# Nanobody variants against a transcription-repair coupling factor domain

The target is a transcription-repair-coupling factor domain protein from a Prevotellaceae bacterium, and the sequence used may be just one domain of it. The site spans a helical surface and the strands beside it.

Target sequence: MLLYRELDSLASQEQIEAFRQRMKDRFGDLPPEGEELLRIVPLRALGRKAGAERLVLRKRTMTLYFVANPDSPFYRSNTFGKIIDFATQSFQRCVLEETGGKRRMKIKDVPSVETALLTLRAMLGGEE

Starting nanobody (VHH), the binder: QVQLVESGGGLVQAGGSLRLSCAASGSVSSIIATGWYRQAPGKQRDFLAVIRSNGGTKYADSVKGRFTISRDNAKNTAYLQMNSLKVEDTAVYYCAAALFNSLSLDYWGQGTQVTVSS

Here is the predicted structure of the unmutated complex.
């Protein structure tokens, strides 16, 4: 319980690396599952930068849920332009959908949080 | 629904130019982006360029500087100006439209052949 609460509070790569080092000092090298949990923090941050209100990674598919209001300035933003550019370049992997007012982008072939991070970094053009 | 029809393909010598057209009809106001793609025999379909409804463009590295995408809103037509053509550009060229409120890139034209001879 305390470990998960601390993970929720991490916001920067510096905080994540400090937490990683404390865990290594106490327990040794993290198992793969622990390393995956630490990658969720920057994944949430990148999802917010991509304009996603919600991000789901399930069954090798990453889904970004966007603001429902079609008049939101988000849909005229440079960020949304990058999303469209990525979807049209990666047309075999990407589906943009609207169902019941929910607007989302599904990206296939995302088997891990690490791949999700790489995908979002490529979509947004680099630095996070 | 949107229908797309490509035209302007043909035979051209290496170093030459062609302009492809993608005429859209139907619910054209719902289009948020129009893209150009190509497929050479035995290869997967490749992205070339996209123009967004706000005018923004993006190009594949393989065609930057040689190809230009543009749009004429009065005619509901997107164009791909192809200059300095190479034999490697020989392919069937397709346009596609993205309509966010309906679905992703589900609307494709029938394709137009471009053959570049040496």
């Amino acid at each position: 319980m305390l470990l998960y609460r601390e993970l929720d509070s991490l916001a920067s790569q510096e905080q994540i690396e400090a937490f990683r080092q404390r865990m290594k000092d106490r327990f040794g090298d993290l198992p793969p599952e622990g390393e995956e949990l630490l990658r969720i923090v920057p994944l949430r941050a990148l999802g917010r930068k991509a304009g996603a209100e919600r991000l789901v990674l399930r069954k090798r598919t990453m889904t970004l849920y966007f603001v429902a209001n079609p008049d939101s300035p988000f849909y005229r933003s440079n960020t949304f332009g990058k999303i469209i550019d990525f979807a049209t370049q990666s047309f075999q992997r990407c589906v943009l959908e609207e169902t019941g007012g929910k607007r989302r982008m599904k990206i296939k072939d995302v088997p891990s949080v690490e791949t999700a991070l790489l995908t979002l970094r490529a979509m947004l053009g680099g630095e996070e | 629904q949107v229908q797309l029809v490509e035209s302007g393909g043909g035979l051209v010598q290496a170093g030459g130019s062609l302009r492809l057209s993608c005429a859209a009809s139907g619910s054209v106001s719902s289009i948020i982006a129009t893209g150009w793609y190509r497929q050479a025999p035995g290869k997967q379909r490749d992205f070339l360029a996209v123009i967004r409804s706000n005018g923004g463009t993006k190009y594949a590295d393989s065609v930057k500087g040689r190809f230009t995408i543009s749009r004429d809103n009065a005619k509901n037509t997107a164009y791909l100006q192809m200059n300095s053509l190479k034999v490697e550009d020989t392919a069937v060229y397709y346009c596609a439209a993205a309509l966010f409120n309906s679905l992703s890139l589900d609307y494709w034209g029938q394709g137009t052949q471009v053959t570049v001879s040496s």

Nothing here has been assayed: all structures and effects on binding are a model's predictions. Numbering is sequential along each chain rather than by an antibody scheme.

At the start, the binder's framework and CDR2 cover the target's helical stretch from Gly81 to Phe91, with CDR1 reaching Ile84. CDR3 shares that surface and extends to the target's Val95, Leu96 and Arg103. Each variant is built on and compared with the template, the best design so far. Swaps always name binder residues.

## 1. Leu105Trp

Leu105Trp, in CDR3, is predicted to bind much more weakly. The leucine rests against the target's Thr88 and Phe91, while the tryptophan variant has no reliable modelled placement. Both side chains are hydrophobic, so the likely problem is fitting a broad, rigid indole into a space suited to leucine. The template stays.

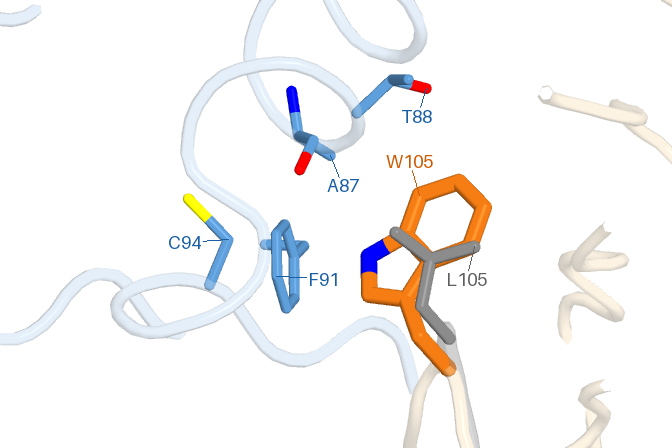
Leu105Trp near the target's Thr88 and Phe91, with the old side chain gray, the new one orange and target residues blue. The close-ups each come from a single predicted structure, whose polar contacts are dashed; some don't hold up in repeat predictions, and the text doesn't count them.

## 2. Arg52His and Asn101Arg

With Arg52His in CDR2 and Asn101Arg in CDR3, predicted binding is essentially unchanged. His52 keeps the arginine's contacts with the target's Gly81 and Ile84, and replaces its salt bridge to Asp85 with a hydrogen bond. Arg101 trades a hydrogen bond to the target's Arg103 for a salt bridge with Glu98.

Elsewhere, binder Ile32 reaches the target's Phe80, and binder Phe100 gains contact with the target's Phe66 and a backbone hydrogen bond to Glu98. Gains and losses may cancel, and neither swap is kept.

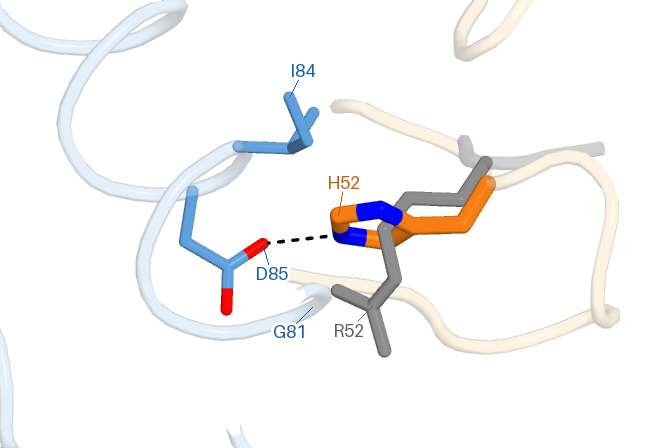
Arg52His beside the target's Gly81, Ile84 and Asp85.

## 3. Arg52Ile and Leu105His

Arg52Ile together with Leu105His is computed to be strongly unfavorable, and the binder has no dependable position on the target. Isoleucine cannot pair with the target's Asp85 as arginine does, and histidine brings a polar ring to the leucine's place beside the target's Phe91. Either could be responsible.

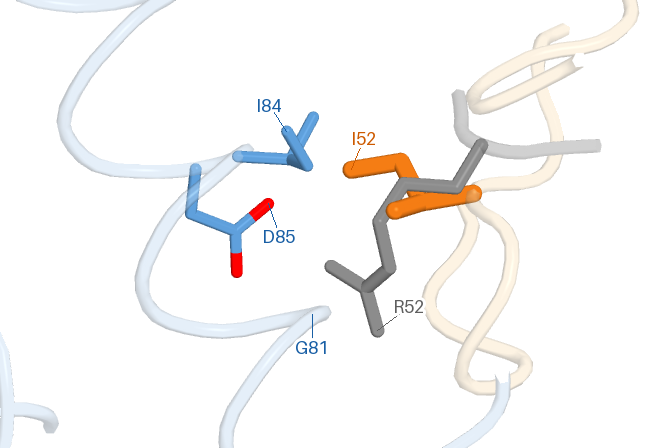
Arg52Ile with the target's Gly81, Ile84 and Asp85.

## 4. Ala33Ser and Arg52Glu

A large reduction in affinity is expected from Ala33Ser, in CDR1, combined with Arg52Glu. No convincing complex emerges. In the template, binder Ala33 only grazes the target's Ile84, whereas Arg52 pairs with the target's Asp85. Glutamate would set one negative charge against another, making it the likelier cause, although the serine is not tested separately.

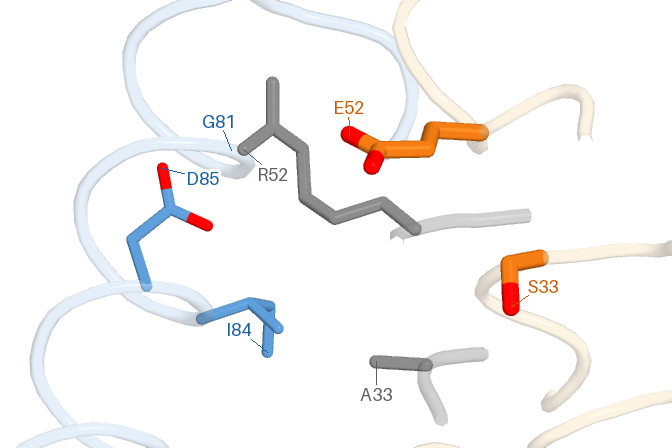
Arg52Glu and Ala33Ser near the target's Gly81, Ile84 and Asp85.

## 5. Val50Ile

The CDR2 swap Val50Ile is predicted to impair binding severely. Valine sits against the target's Thr88, and with isoleucine the binder's placement becomes uncertain. The two differ by a single methylene group, which suggests there is very little spare room against this helix.

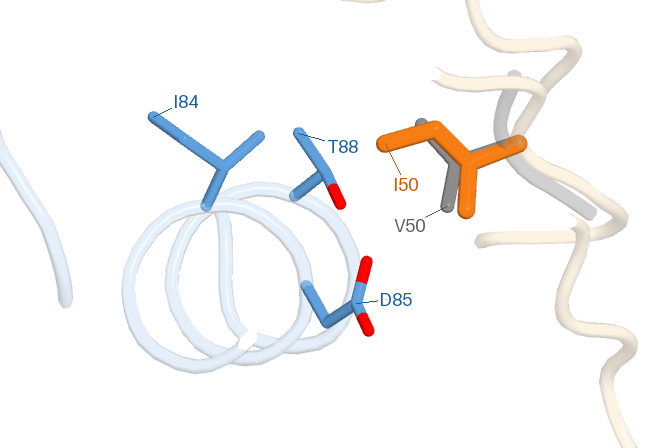
Val50Ile facing the target's Ile84, Asp85 and Thr88.

## 6. Asp106Ile

Asp106Ile, in CDR3, is predicted to bind more tightly and becomes the template. The aspartate has no consistent partner on the target, but isoleucine lies against the target's Phe91. That ring is already bordered by binder Tyr37, Arg45 and Trp108, and a hydrocarbon side chain plausibly covers it better than a carboxylate that prefers water.

Other CDR3 contacts shift. Binder Phe100 gains the target's Glu97, and binder Leu105 exchanges the target's Thr88 for Leu96. Binder Asn101 loses its hydrogen bond to the target's Arg103, and binder Ser104 loosens from the target's Val95.

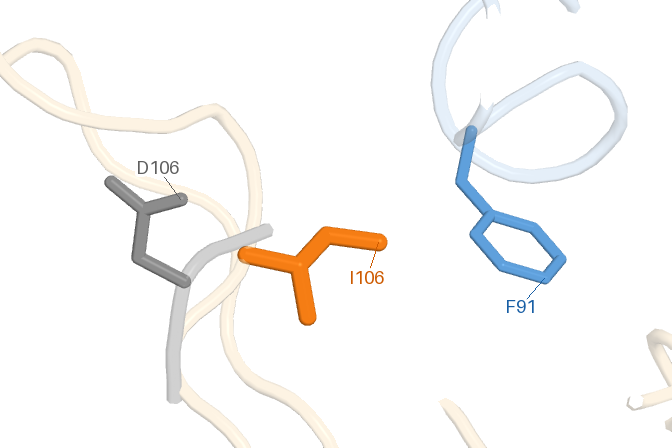
Asp106Ile next to the target's Phe91.

## 7. Phe100Leu and Ser104Ile

The CDR3 pair Phe100Leu and Ser104Ile is predicted to bind far worse. In the current template, Phe100 nestles among the target's Phe66, Tyr75, Phe80, Leu96, Glu97 and Arg103. Leucine retains only Tyr75, Phe80 and Arg103.

Binder Ile104 does not keep the serine's light contact with the target's Val95 and Leu96, and binder Arg52 loses the target's Ile84. An underfilled pocket is a plausible cause, but this variant cannot separate the swaps.

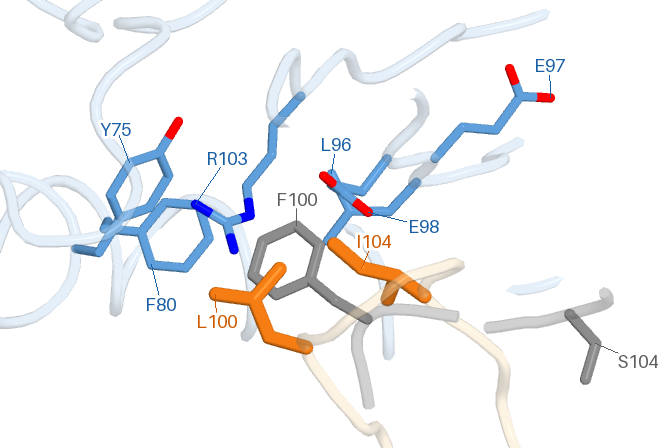
Phe100Leu and Ser104Ile near the target's Tyr75, Phe80, Leu96 and Arg103, with the old binder overlaid on the new pose.

## 8. Leu105Glu

Leu105Glu is expected to reduce affinity sharply. The template's leucine lies among the target's Ala87, Phe91, Cys94 and Leu96, while glutamate makes no lasting contact. Burying a charge in this nonpolar patch would be costly. Together with the tryptophan variant, this suggests that both size and hydrophobicity matter here.

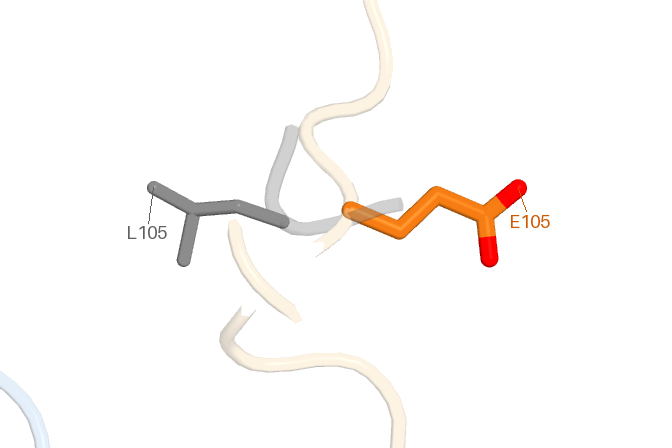
Leu105Glu, with the old binder overlaid on the new pose and no target residue close enough to draw.

## 9. Ala98Thr

Ala98Thr, near the start of CDR3, is computed to be roughly neutral. Alanine and threonine both just brush the target's Thr88 and Leu96. The added methyl and hydroxyl groups seem to be accommodated without making a firmer contact, and the template keeps its alanine.

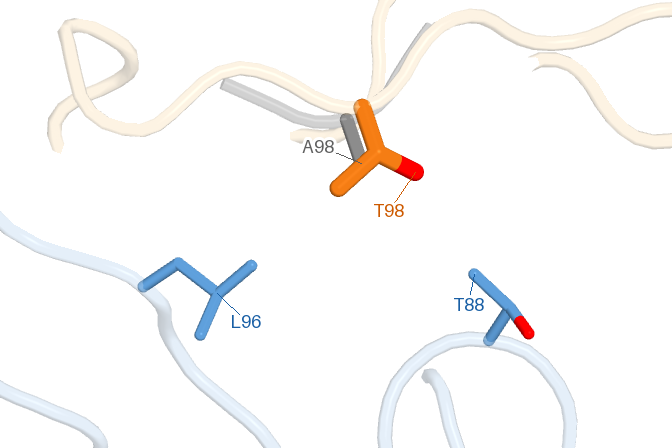
Ala98Thr by the target's Thr88 and Leu96.

## 10. Phe100Tyr

Phe100Tyr is predicted to bind much more weakly. The phenylalanine's contacts in the pocket around the target's Phe66, Phe80 and Leu96 disappear, and tyrosine merely skims the target's Pro70. Its hydroxyl needs extra room and a hydrogen-bond partner, which the pocket may not offer.

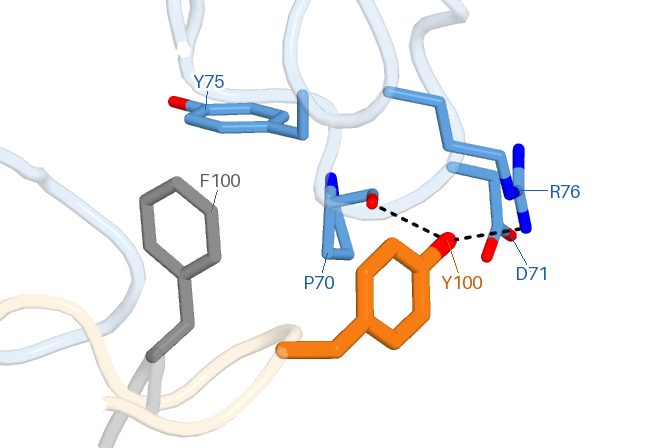
Phe100Tyr near the target's Pro70, Asp71, Tyr75 and Arg76, with the old binder overlaid on the new pose.

## 11. Arg52Leu

On its own, Arg52Leu is computed to be highly unfavorable, leaving the binder without a credible placement. Leucine could in principle cover the target's Gly81 and Ile84, but it offers nothing to Asp85. Only variants with arginine or histidine here hold their position, so donating a hydrogen bond to that carboxylate appears important.

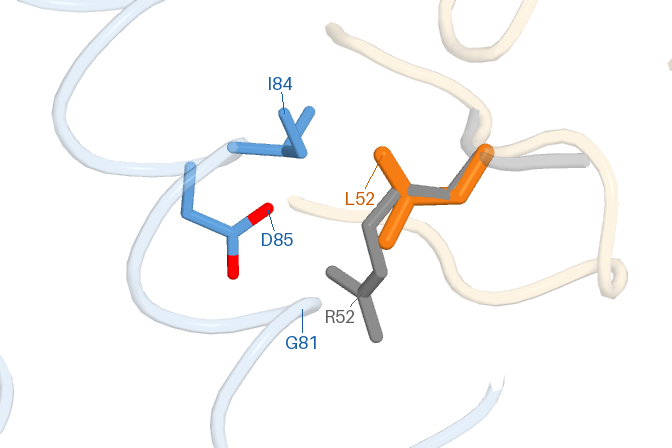
Arg52Leu beside the target's Gly81, Ile84 and Asp85, with the variant overlaid on the earlier design's pose.

## 12. Ala98Lys

Ala98Lys is predicted to impair binding greatly. Alanine sits just within reach of the target's Thr88 and Leu96, whereas the lysine variant cannot be placed with confidence. A long, charged side chain probably finds neither room nor an acidic partner between them.

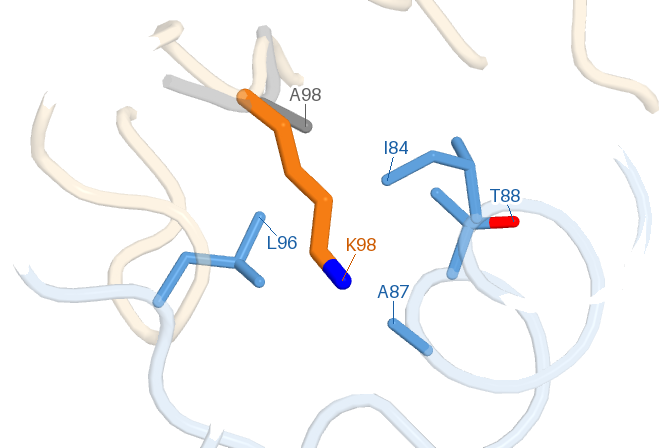
Ala98Lys near the target's Ile84, Ala87, Thr88 and Leu96, with the variant overlaid on the earlier design's pose.

## 13. Ser102Thr and Ser104Gly

Together, the CDR3 swaps Ser102Thr and Ser104Gly are expected to enhance affinity, and both enter the template. Binder Ser102 lightly touches the target's Glu97, Glu98 and Thr99, and threonine keeps only Glu98. Binder Gly104 skims the target's Val95 and Leu96 as serine does, and also Glu97. Binder Leu105 loses its contact with the target's Leu96.

These contacts do not explain the gain. Glycine may let the loop settle more easily along the target's strand, but neither swap can be credited alone.

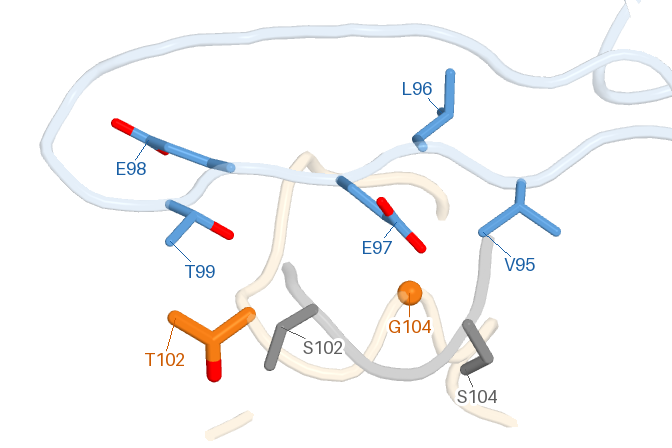
Ser104Gly and Ser102Thr along the target's Val95 to Thr99.

## 14. Ala98Gly

With Ala98Gly, the binder is predicted to bind far worse. The alanine's faint contacts with the target's Thr88 and Leu96 vanish, and binder Ile106 comes away from the target's Phe91. Removing the methyl group may leave a gap or make the base of CDR3 too flexible to hold its other residues in place.

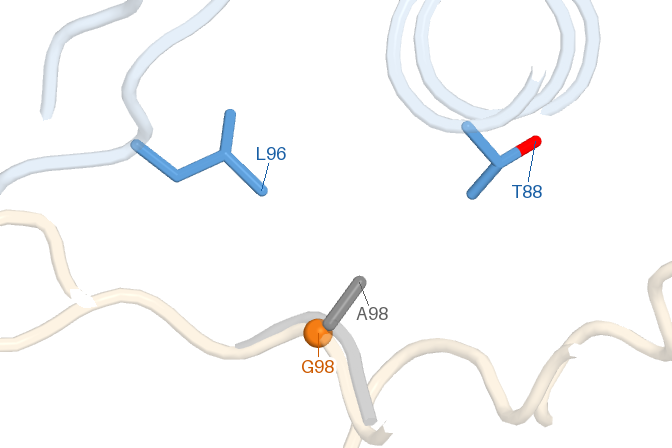
Ala98Gly near the target's Thr88 and Leu96.

## 15. Ala98Thr

On the current template, Ala98Thr is predicted to improve binding and is carried forward. Where alanine only grazes the target's Thr88 and Leu96, threonine now sits firmly against Thr88.

The same swap is neutral in variant 9, whose template differs only at binder positions 102 and 104. Those changes may position the loop so that a small branched side chain can reach the helix. A neutral swap can be worth revisiting once its surroundings change.

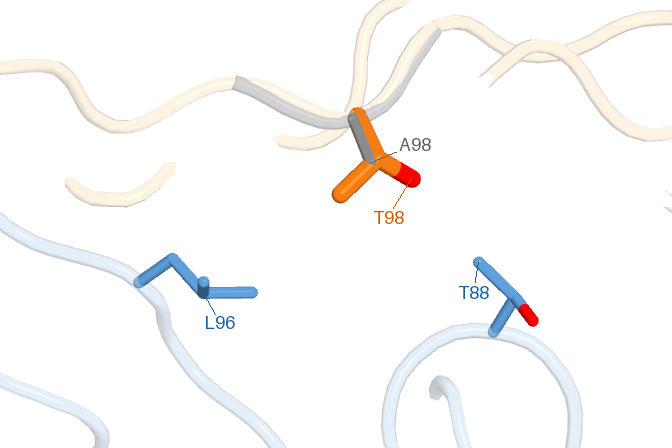
Ala98Thr with the target's Thr88 and Leu96.

## 16. Phe100Leu

Phe100Leu alone is expected to reduce affinity substantially. Leucine touches the target's Tyr75, Phe80 and Arg103, but gives up the phenylalanine's contacts with Phe66, Leu96 and Glu97. Binder Asn101 also loses its backbone hydrogen bond to the target's Leu96.

The flat ring apparently both fills the pocket and holds the neighboring backbone against the strand. This swap could therefore account for the result of variant 7, although the effect of Ser104Ile remains unknown.

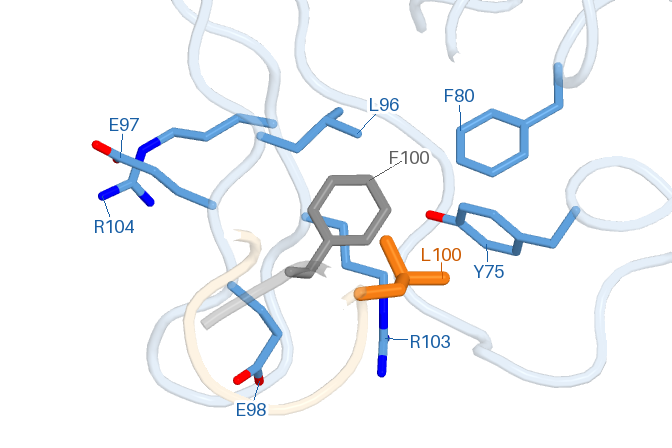
Phe100Leu near the target's Tyr75, Phe80, Leu96, Glu97 and Arg103.

## 17. Thr102His

Thr102His leaves predicted affinity about where it is. Threonine makes glancing contact with the target's Glu98, while histidine leans on the target's Thr99. The position probably lies at the edge of the interface, where an added contact is worth little. The template keeps threonine.

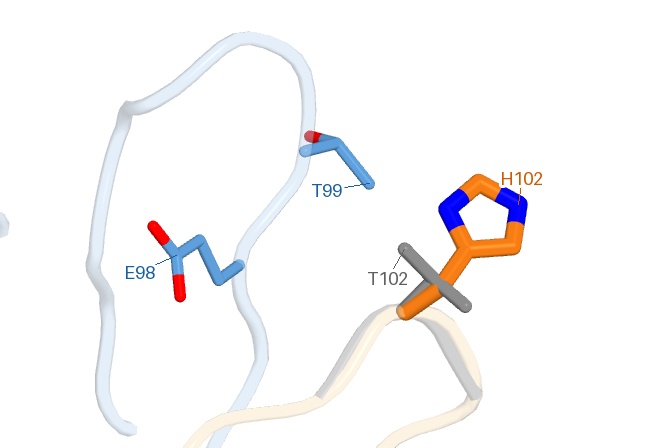
Thr102His beside the target's Glu98 and Thr99.

## The resulting design

The best design is variant 15, carrying Ala98Thr, Ser102Thr, Ser104Gly and Asp106Ile, all in CDR3. It is predicted to bind much more tightly than the starting nanobody, and its interface is modelled with confidence.

Final sequence: QVQLVESGGGLVQAGGSLRLSCAASGSVSSIIATGWYRQAPGKQRDFLAVIRSNGGTKYADSVKGRFTISRDNAKNTAYLQMNSLKVEDTAVYYCAATLFNTLGLIYWGQGTQVTVSS

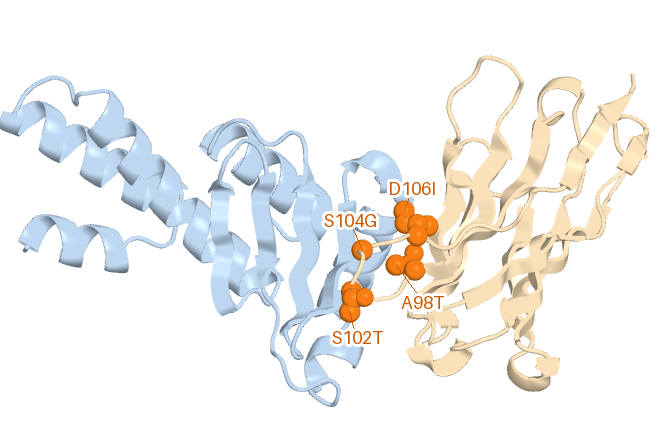
The whole final complex, with the target pale blue, the binder pale orange and side chains that differ from the start as orange spheres.

## What this target wants from a binder

The predictions favor a close, mostly nonpolar fit over the target's helical surface. Binder Tyr37, Arg45, Ile106 and Trp108 surround the target's Phe91, with isoleucine preferred to aspartate at 106. The target's Thr88 meets binder Phe47, Val50 and Thr98, and its backbone accepts a hydrogen bond from binder Tyr37. Binder Ile32 covers the target's Phe80 and Ile84. The framework contacts and Ile32 are never swapped, so their tolerance is unknown.

The target's Asp85 appears to need a hydrogen-bond donor at binder position 52. Arginine supplies a salt bridge, and histidine is tolerated alongside Asn101Arg.

The pocket at the target's Phe66, Phe80 and Leu96 favors phenylalanine at binder position 100, with the backbone of binder Asn101 bonded to the target's Leu96 and Glu98. Binder Thr102 and Gly104 are favored as a pair, and in their presence threonine is the preferred side chain at 98. Leucine remains the best option tried at binder position 105, although it is not among the final design's firm contacts.

On the binder, the predictions argue against extra bulk at 50, glycine or lysine at 98, aliphatic or acidic residues at 52, leucine or tyrosine at 100, and tryptophan or glutamate at 105. Even one added methylene or hydroxyl can greatly weaken modelled binding where the fit appears already snug.